# Nanobody design against a streptococcal DUF4649 domain-containing protein

Target, the DUF4649 domain-containing protein from Streptococcus: MLEITYLDAGKREQVVIFDTYNEFVRSEQACWHDIHDYFKALKVVYNGHDLNFQGPYGDIYQFLLKLALTQFEA

Starting nanobody, numbered sequentially along the chain: QVQLQESGGGLVQAGESLRLSCAASGGTSSVRSYGWFRQAPGKEREFVASISWSGGRRYAMDFVKGRFTISRDNSKNTLYLQMNSLKPEDTAVYYCAARDASGIVNVAEYWAYWGQGTQVTVSS

Computed backbone of the complex, before any changes:
Amino acid sequence: MLEITYLDAGKREQVVIFDTYNEFVRSEQACWHDIHDYFKALKVVYNGHDLNFQGPYGDIYQFLLKLALTQFEA
Amino acid sequence: QVQLQESGGGLVQAGESLRLSCAASGGTSSVRSYGWFRQAPGKEREFVASISWSGGRRYAMDFVKGRFTISRDNSKNTLYLQMNSLKPEDTAVYYCAARDASGIVNVAEYWAYWGQGTQVTVSS
């Protein structure tokens, strides 16, 4: 389960929850524009683990790819 | 083309729970996501929560995080909003909505189909 907390255009906090990492990947590849890439992500939690990410929402996918490439231990 | 019908609103006391339902019918095969919005007297319509057509992606405003849960029963074309730990500030007309196009999830303009609304009143 991937949970992302971010600020919308009005600087209100929203949470998006993906049941799986693959559901997140599908949303990024489909270009659905549900969340603007420039919205600020405050926290990214994967399977209960805070990944300590802060930055533009559009940077999350590349960040997670680097974790998978660096032998993310379960 | 998509028709939405809310039910389950009513009067409750603070701290109680209420479950809203929304029946979807018509051309629902084009729906990308379903959602709930609410409008309190004198305020703009406000996004509450949404769920993707597949159910694998959910959104919520932080002010309802941990209290409200959106869900969907695919076999019944029914959307639910489980509202726990209700507060007087949750008093509003709750609208079921559906969208068939892309756009920012919490912007009501991108949602093409709307129910008539159901009143939720939370007394202290």

All structures and binding outcomes here were computed, not measured.

## CDR2 and the target's V16 to E23 stretch

The predicted affinity of the nanobody mutant G56H trailed far behind that of the starting design, the first incumbent. G56, in CDR2, had formed a main-chain hydrogen bond with target D19, whereas the mutant could not be placed reliably. Glycine allows close approaches and backbone angles that other residues resist, and this site may have needed either.

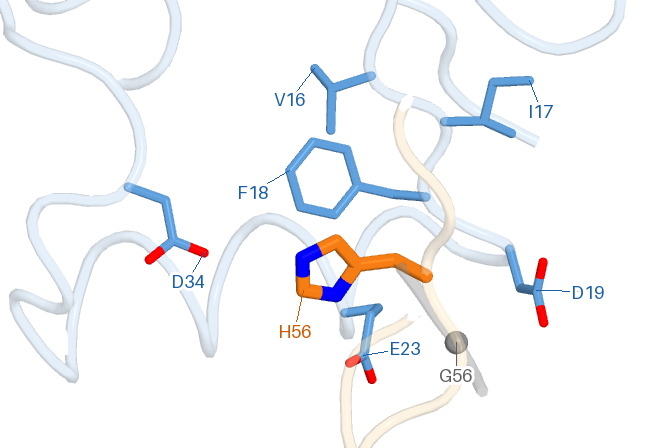
G56H laid onto the earlier pose near target D19 and E23, with the old side chain gray, the new one orange and target residues blue. The close-ups each come from a single predicted structure, whose polar contacts are dashed; the text counts only contacts that most of the models share.

Mutant S52R/Y59R, modelled against the target, showed a large loss in affinity. Within CDR2, S52 had only grazed target E23, while Y59 had rested on target V16, D34 and I35 and hydrogen-bonded to D34. No dependable complex emerged. Arginine probably suited the greasy V16 and I35 surface poorly, although neither mutation was isolated.

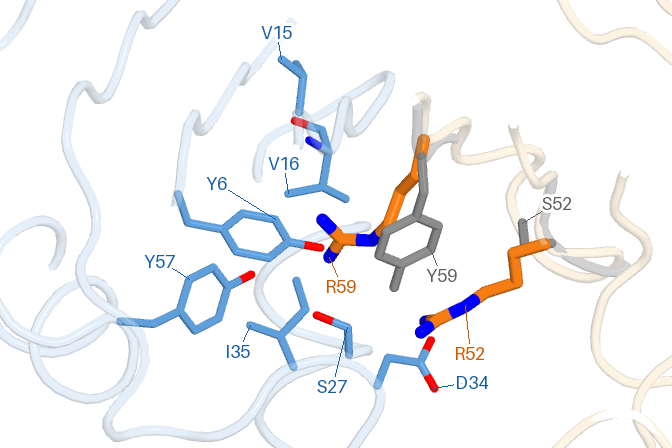
S52R/Y59R overlaid on the earlier pose, with target V16, S27, D34 and I35.

As I read the prediction, G56N/N106Q was a heavy loss for binding. It altered both the glycine paired with target D19 and CDR3's N106, which had hydrogen-bonded to target D8 and Q14, and left the binding mode uncertain. Losing the glycine might have been enough, so this said little about glutamine at 106.

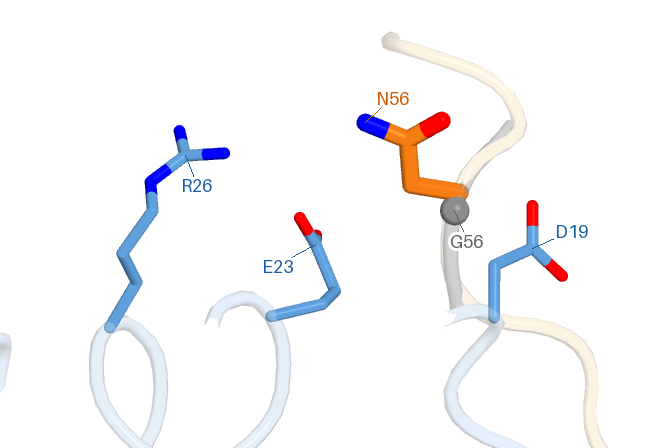
G56N superimposed on the earlier pose beside target D19, E23 and R26.

G55P made predicted binding weaker. G55, in CDR2, had only brushed target D19, so lost contacts hardly explained why the mutant found no convincing position. The loop may have depended on glycine's flexibility to present neighbouring G56.

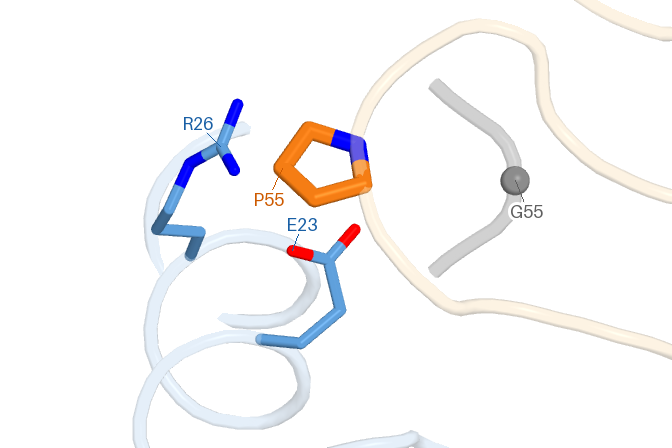
G55P laid onto the earlier pose near target E23 and R26.

## The loops facing target E23 and W32 to D34

Judged against the incumbent, S54G/G103D conferred diminished binding in the model. S54 in CDR2 had lain at the fringe of target E23, and G103 in CDR3 had skimmed target W32, H33 and D34. The mutant's placement was unresolved. An aspartate beside D34 could have been repelled, but the mutations' effects were inseparable here.

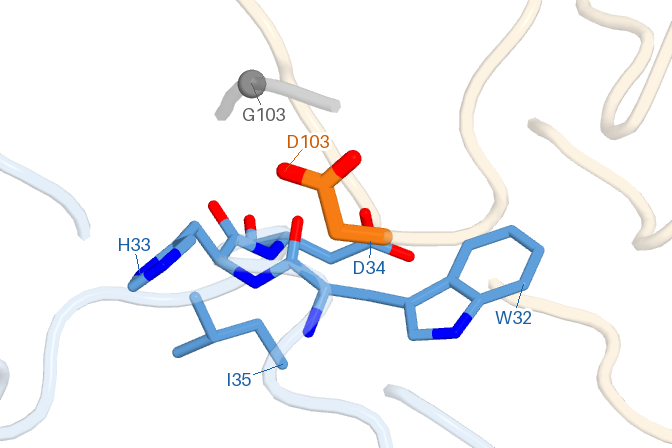
G103D overlaid on the earlier pose beside target W32, H33, D34 and I35.

The computed affinity of S54I fell below the incumbent's. Serine's contact with target E23 had been marginal, and isoleucine yielded no trustworthy complex. A branched hydrocarbon cannot hydrogen-bond to a carboxylate, which may have made it a poor neighbour for E23.

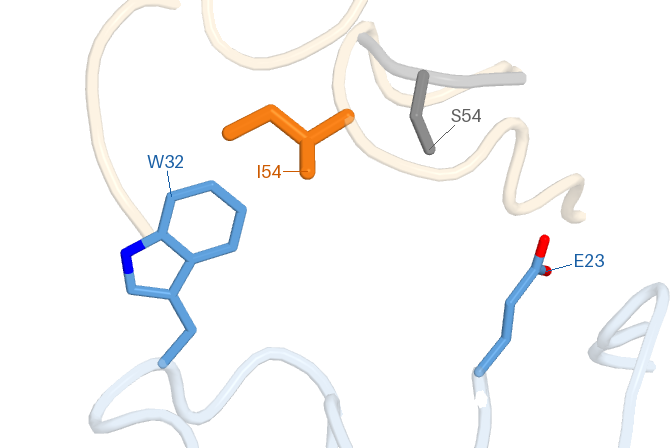
S54I with target E23 and W32.

Mutant S102I showed a predicted loss in affinity. S102, in CDR3, had leaned against target W32, and its replacement left the nanobody without a clear docking position. Although isoleucine often packs well on tryptophan, this spot seemed to prefer something smaller or more polar.

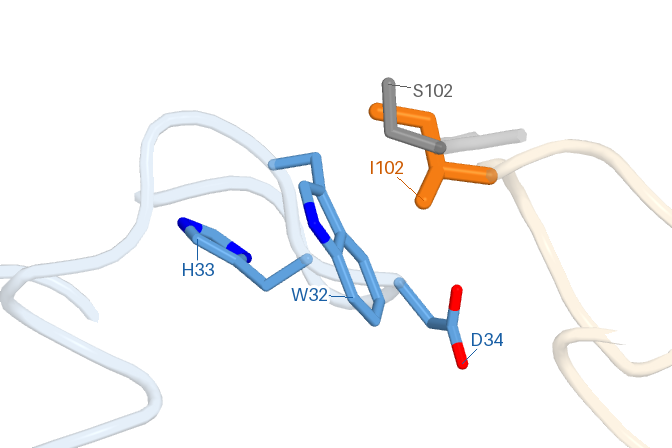
S102I beside target W32, H33 and D34.

By my reading, G55K/G103R was a large computed loss for binding. The glycines had made only glancing contact, G55 with target D19 and G103 with target W32 to D34, and the mutant had no credible pose. Positive charge near acidic residues apparently could not offset putting long side chains into both loops.

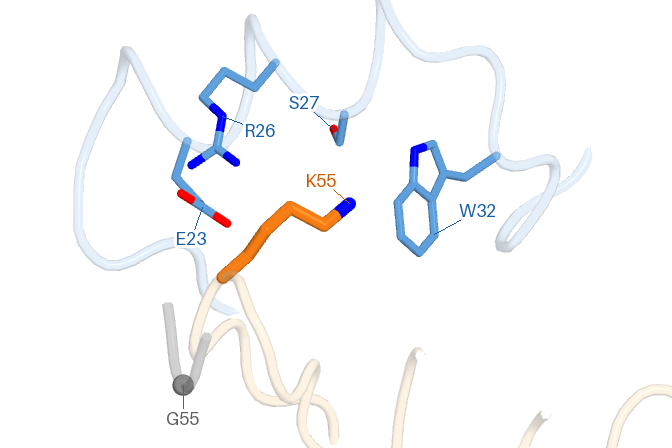
G55K superimposed on the earlier pose near target E23, R26, S27 and W32.

G103P made modelled binding much weaker. The glycine's light contact with target W32, H33 and D34 gave way to an unsettled complex. Proline restricts the backbone and lacks an amide hydrogen, so it may have disturbed CDR3 close to V105, whose main chain had bonded to that of target D34.

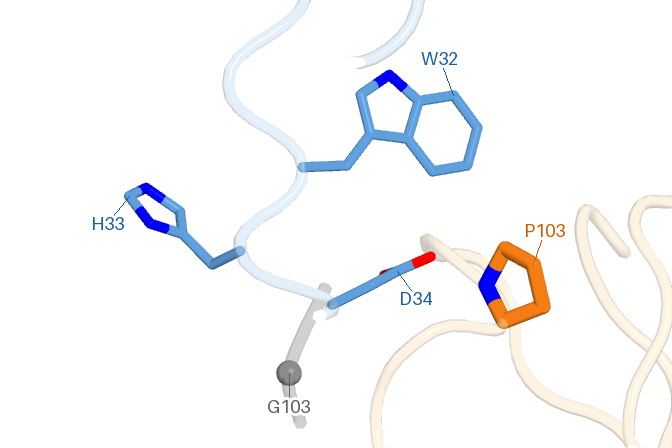
G103P laid onto the earlier pose along target W32, H33 and D34.

Relative to the incumbent, R99K conferred poorer predicted binding. R99, in CDR3, had formed a salt bridge with target D34, and the lysine mutant could not be positioned with confidence. Since the charge was preserved, arginine's reach and forked hydrogen-bonding group were probably what mattered.

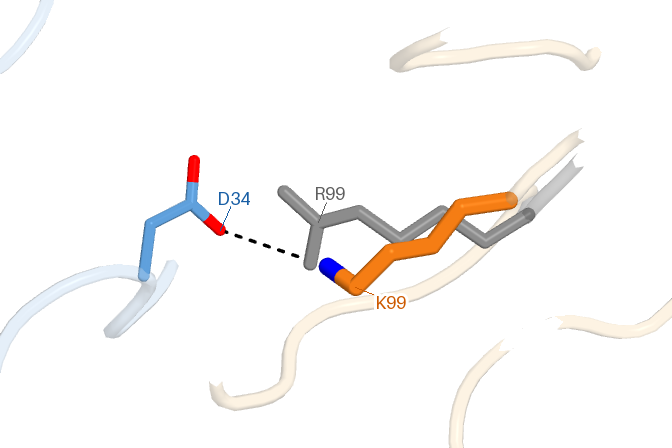
R99K with target D34.

## CDR3 and CDR2 across the target's strands and loops

The predicted affinity of N106E exceeded the incumbent's, and the mutation was carried forward. Asparagine had hydrogen-bonded to target D8 and Q14. Glutamate kept a bond to Q14 and reached the backbone of target A9, while framework F47 came to rest on Q14. These gains apparently outweighed the like charge of target D8, against which E106 now lay.

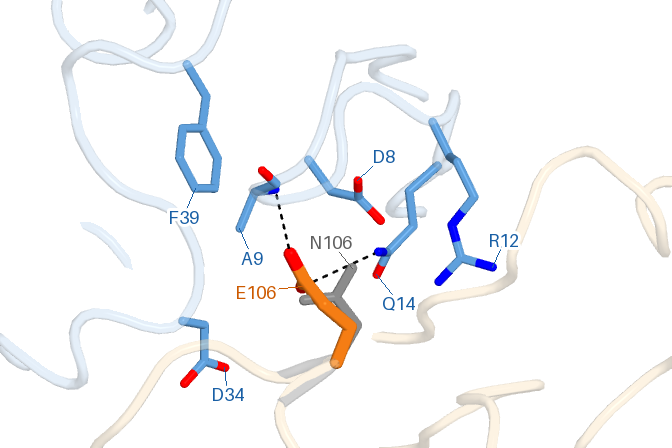
N106E among target D8, A9, R12 and Q14.

Mutant G56H, now modelled on the N106E background, showed a large loss in affinity. The glycine's main-chain bond with target D19 again gave way to an uncertain pose. The change in CDR3 had evidently done nothing to accommodate histidine in CDR2.

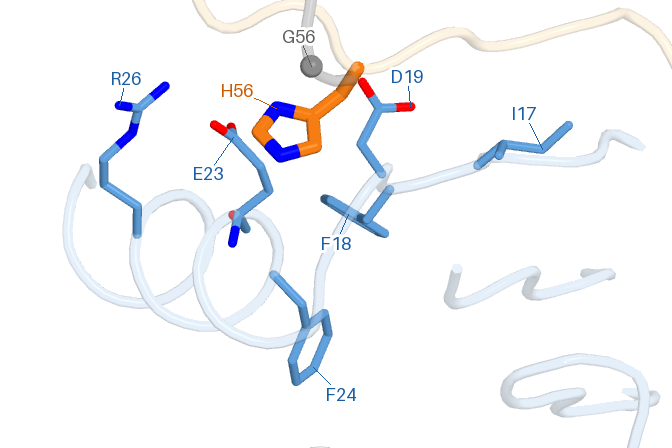
G56H overlaid on the earlier pose near target I17, F18, D19 and E23.

To my eye, S102T was a non-event for predicted binding, and serine stayed. Threonine sat against target W32 just as serine had. Taken with S102I, this suggested that branching was tolerable provided the residue remained small and kept its hydroxyl.

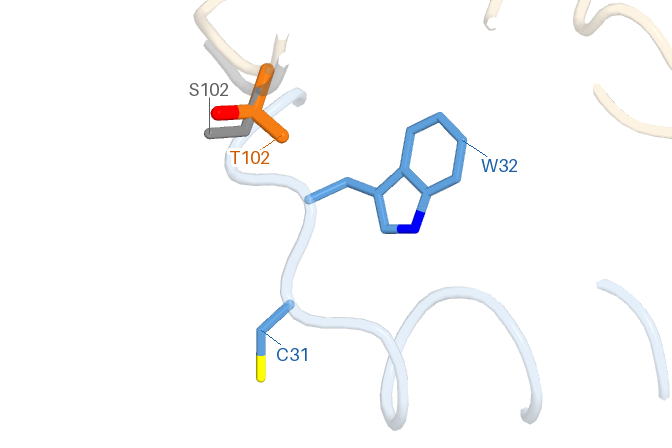
S102T beside target C31 and W32.

G56E/D100G made computed binding far weaker. G56 had paired with target D19, while D100 in CDR3 had scarcely met target W32, and no reliable arrangement remained. Glutamate brought negative charge toward target D19 and E23, but the neutral replacements had also fared badly, pointing to loss of glycine itself. D100G's share was unknown.

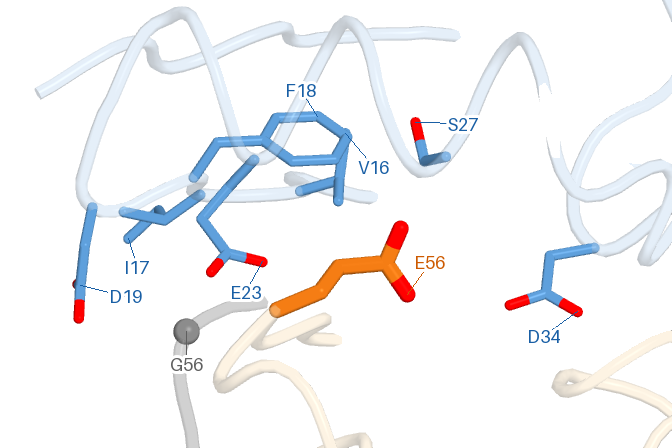
G56E superimposed on the earlier pose near target F18, D19, E23 and D34.

Compared with the incumbent, Y59I conferred improved binding in the prediction and was kept alongside N106E. Isoleucine gave up tyrosine's contact and hydrogen bond with target D34, but retained target V16 and I35 and added Q14. Elsewhere, nanobody R57 gained a hydrogen bond to target S27, V105 settled against target D34, and F47 left target Q14. A compact hydrophobe seemed to fit the V16 and I35 patch well enough to make the hydroxyl dispensable.

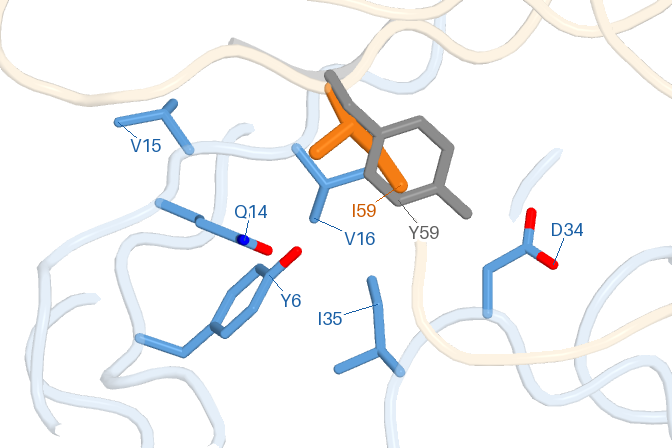
Y59I with target Q14, V16, D34 and I35.

The modelled affinity of G103D lagged far behind the incumbent's. Glycine had just grazed target H33 and D34, and aspartate left the complex ill-defined. Repulsion from D34 may have contributed, but acidic, basic and proline replacements had now all appeared in weaker designs, suggesting a need for glycine's size or flexibility.

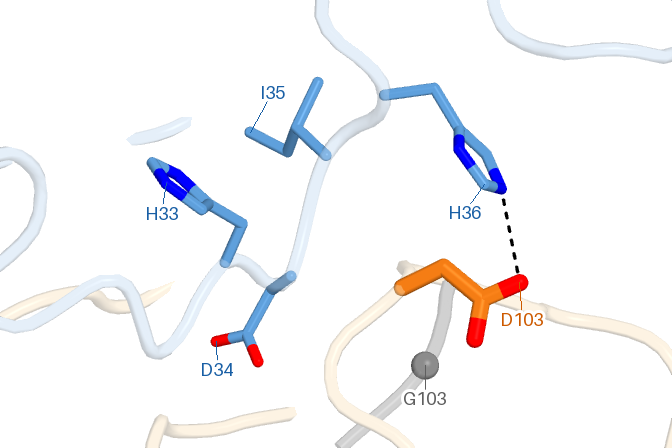
G103D beside target H33, D34, I35 and H36.

Mutant E106I registered a predicted loss in affinity. The hydrogen bonds to target Q14 and the A9 backbone disappeared, leaving only faint contact with target D8, R12 and Q14. Framework E46 also lost a salt bridge to target R12, and I59 lost touch with Q14. This polar corner seemed to require hydrogen bonding that isoleucine could not supply.

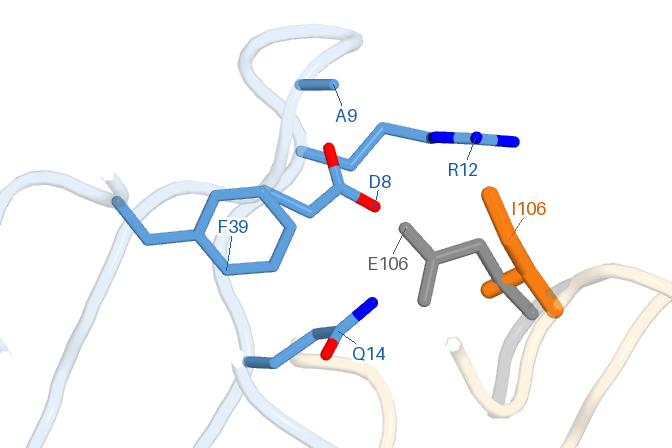
E106I among target D8, A9, R12 and Q14.

## The rim at target W32, D34 and E23

As I read the model, R32Y/S54N was a gain for binding, and both mutations were retained. In CDR1, R32 had rested on target W32; tyrosine kept that contact and also lay against target D34, hydrogen-bonding to it. N54 turned serine's marginal contact with target E23 into a hydrogen bond. Either mutation, or both, could have driven the gain.

The surroundings shifted too. Nanobody S102 bonded to the backbone of target H33, the G103 backbone bonded to target D34, and E106 took over the salt bridge to target R12 from E46. R57 lost its bond to target S27, and V105 no longer lay against target D34.

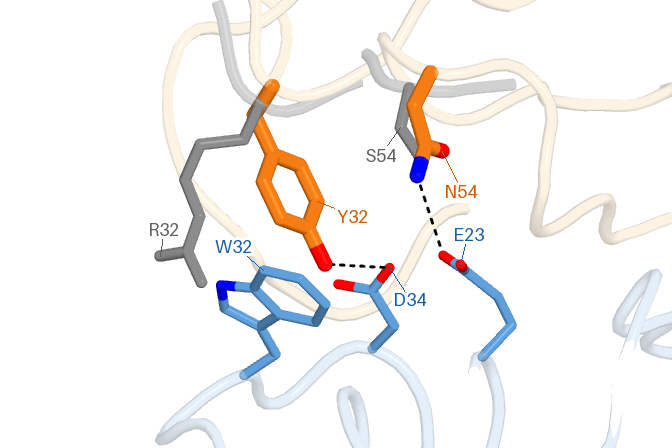
R32Y/S54N with target E23, W32 and D34.

## The whole interface

The best design carried R32Y/S54N/Y59I/N106E. It was predicted to bind far better than the starting nanobody, although confidence in its modelled interface was only moderate.

Final nanobody: QVQLQESGGGLVQAGESLRLSCAASGGTSSVYSYGWFRQAPGKEREFVASISWNGGRRIAMDFVKGRFTISRDNSKNTLYLQMNSLKPEDTAVYYCAARDASGIVEVAEYWAYWGQGTQVTVSS

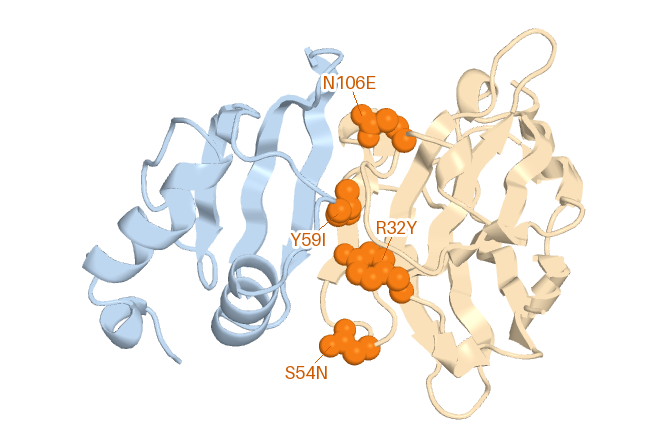
The final complex, with the target pale blue, the nanobody pale orange and side chains that differ from the start as orange spheres.

The predictions favored a binder that paired main chain to main chain along the target's strand edge, with nanobody G56, R58, A60 and D62 meeting target D19, I17, V15 and E13 respectively. Salt bridges from R58 to target D19 and from K65 to target E3 flanked this pairing. Target D34 was the other hub, engaged by nanobody R57, R99, Y32 and the G103 backbone. Of these positions, R57, R58, A60, D62 and K65 were never varied, so their roles rested on modelled contacts alone.

For side chains, the models favored a compact hydrophobe at nanobody 59 against target V16 and I35, arginine at 99, a small hydroxyl-bearing residue at 102 beside target W32, and glutamate at 106 near target R12 and Q14. Tyrosine at 32 and asparagine at 54 were supported only as a pair. The predictions argued against isoleucine at 54, 102 or 106, against lysine at 99, and especially against replacing the glycines at 55, 56 and 103, however slight some of their contacts looked.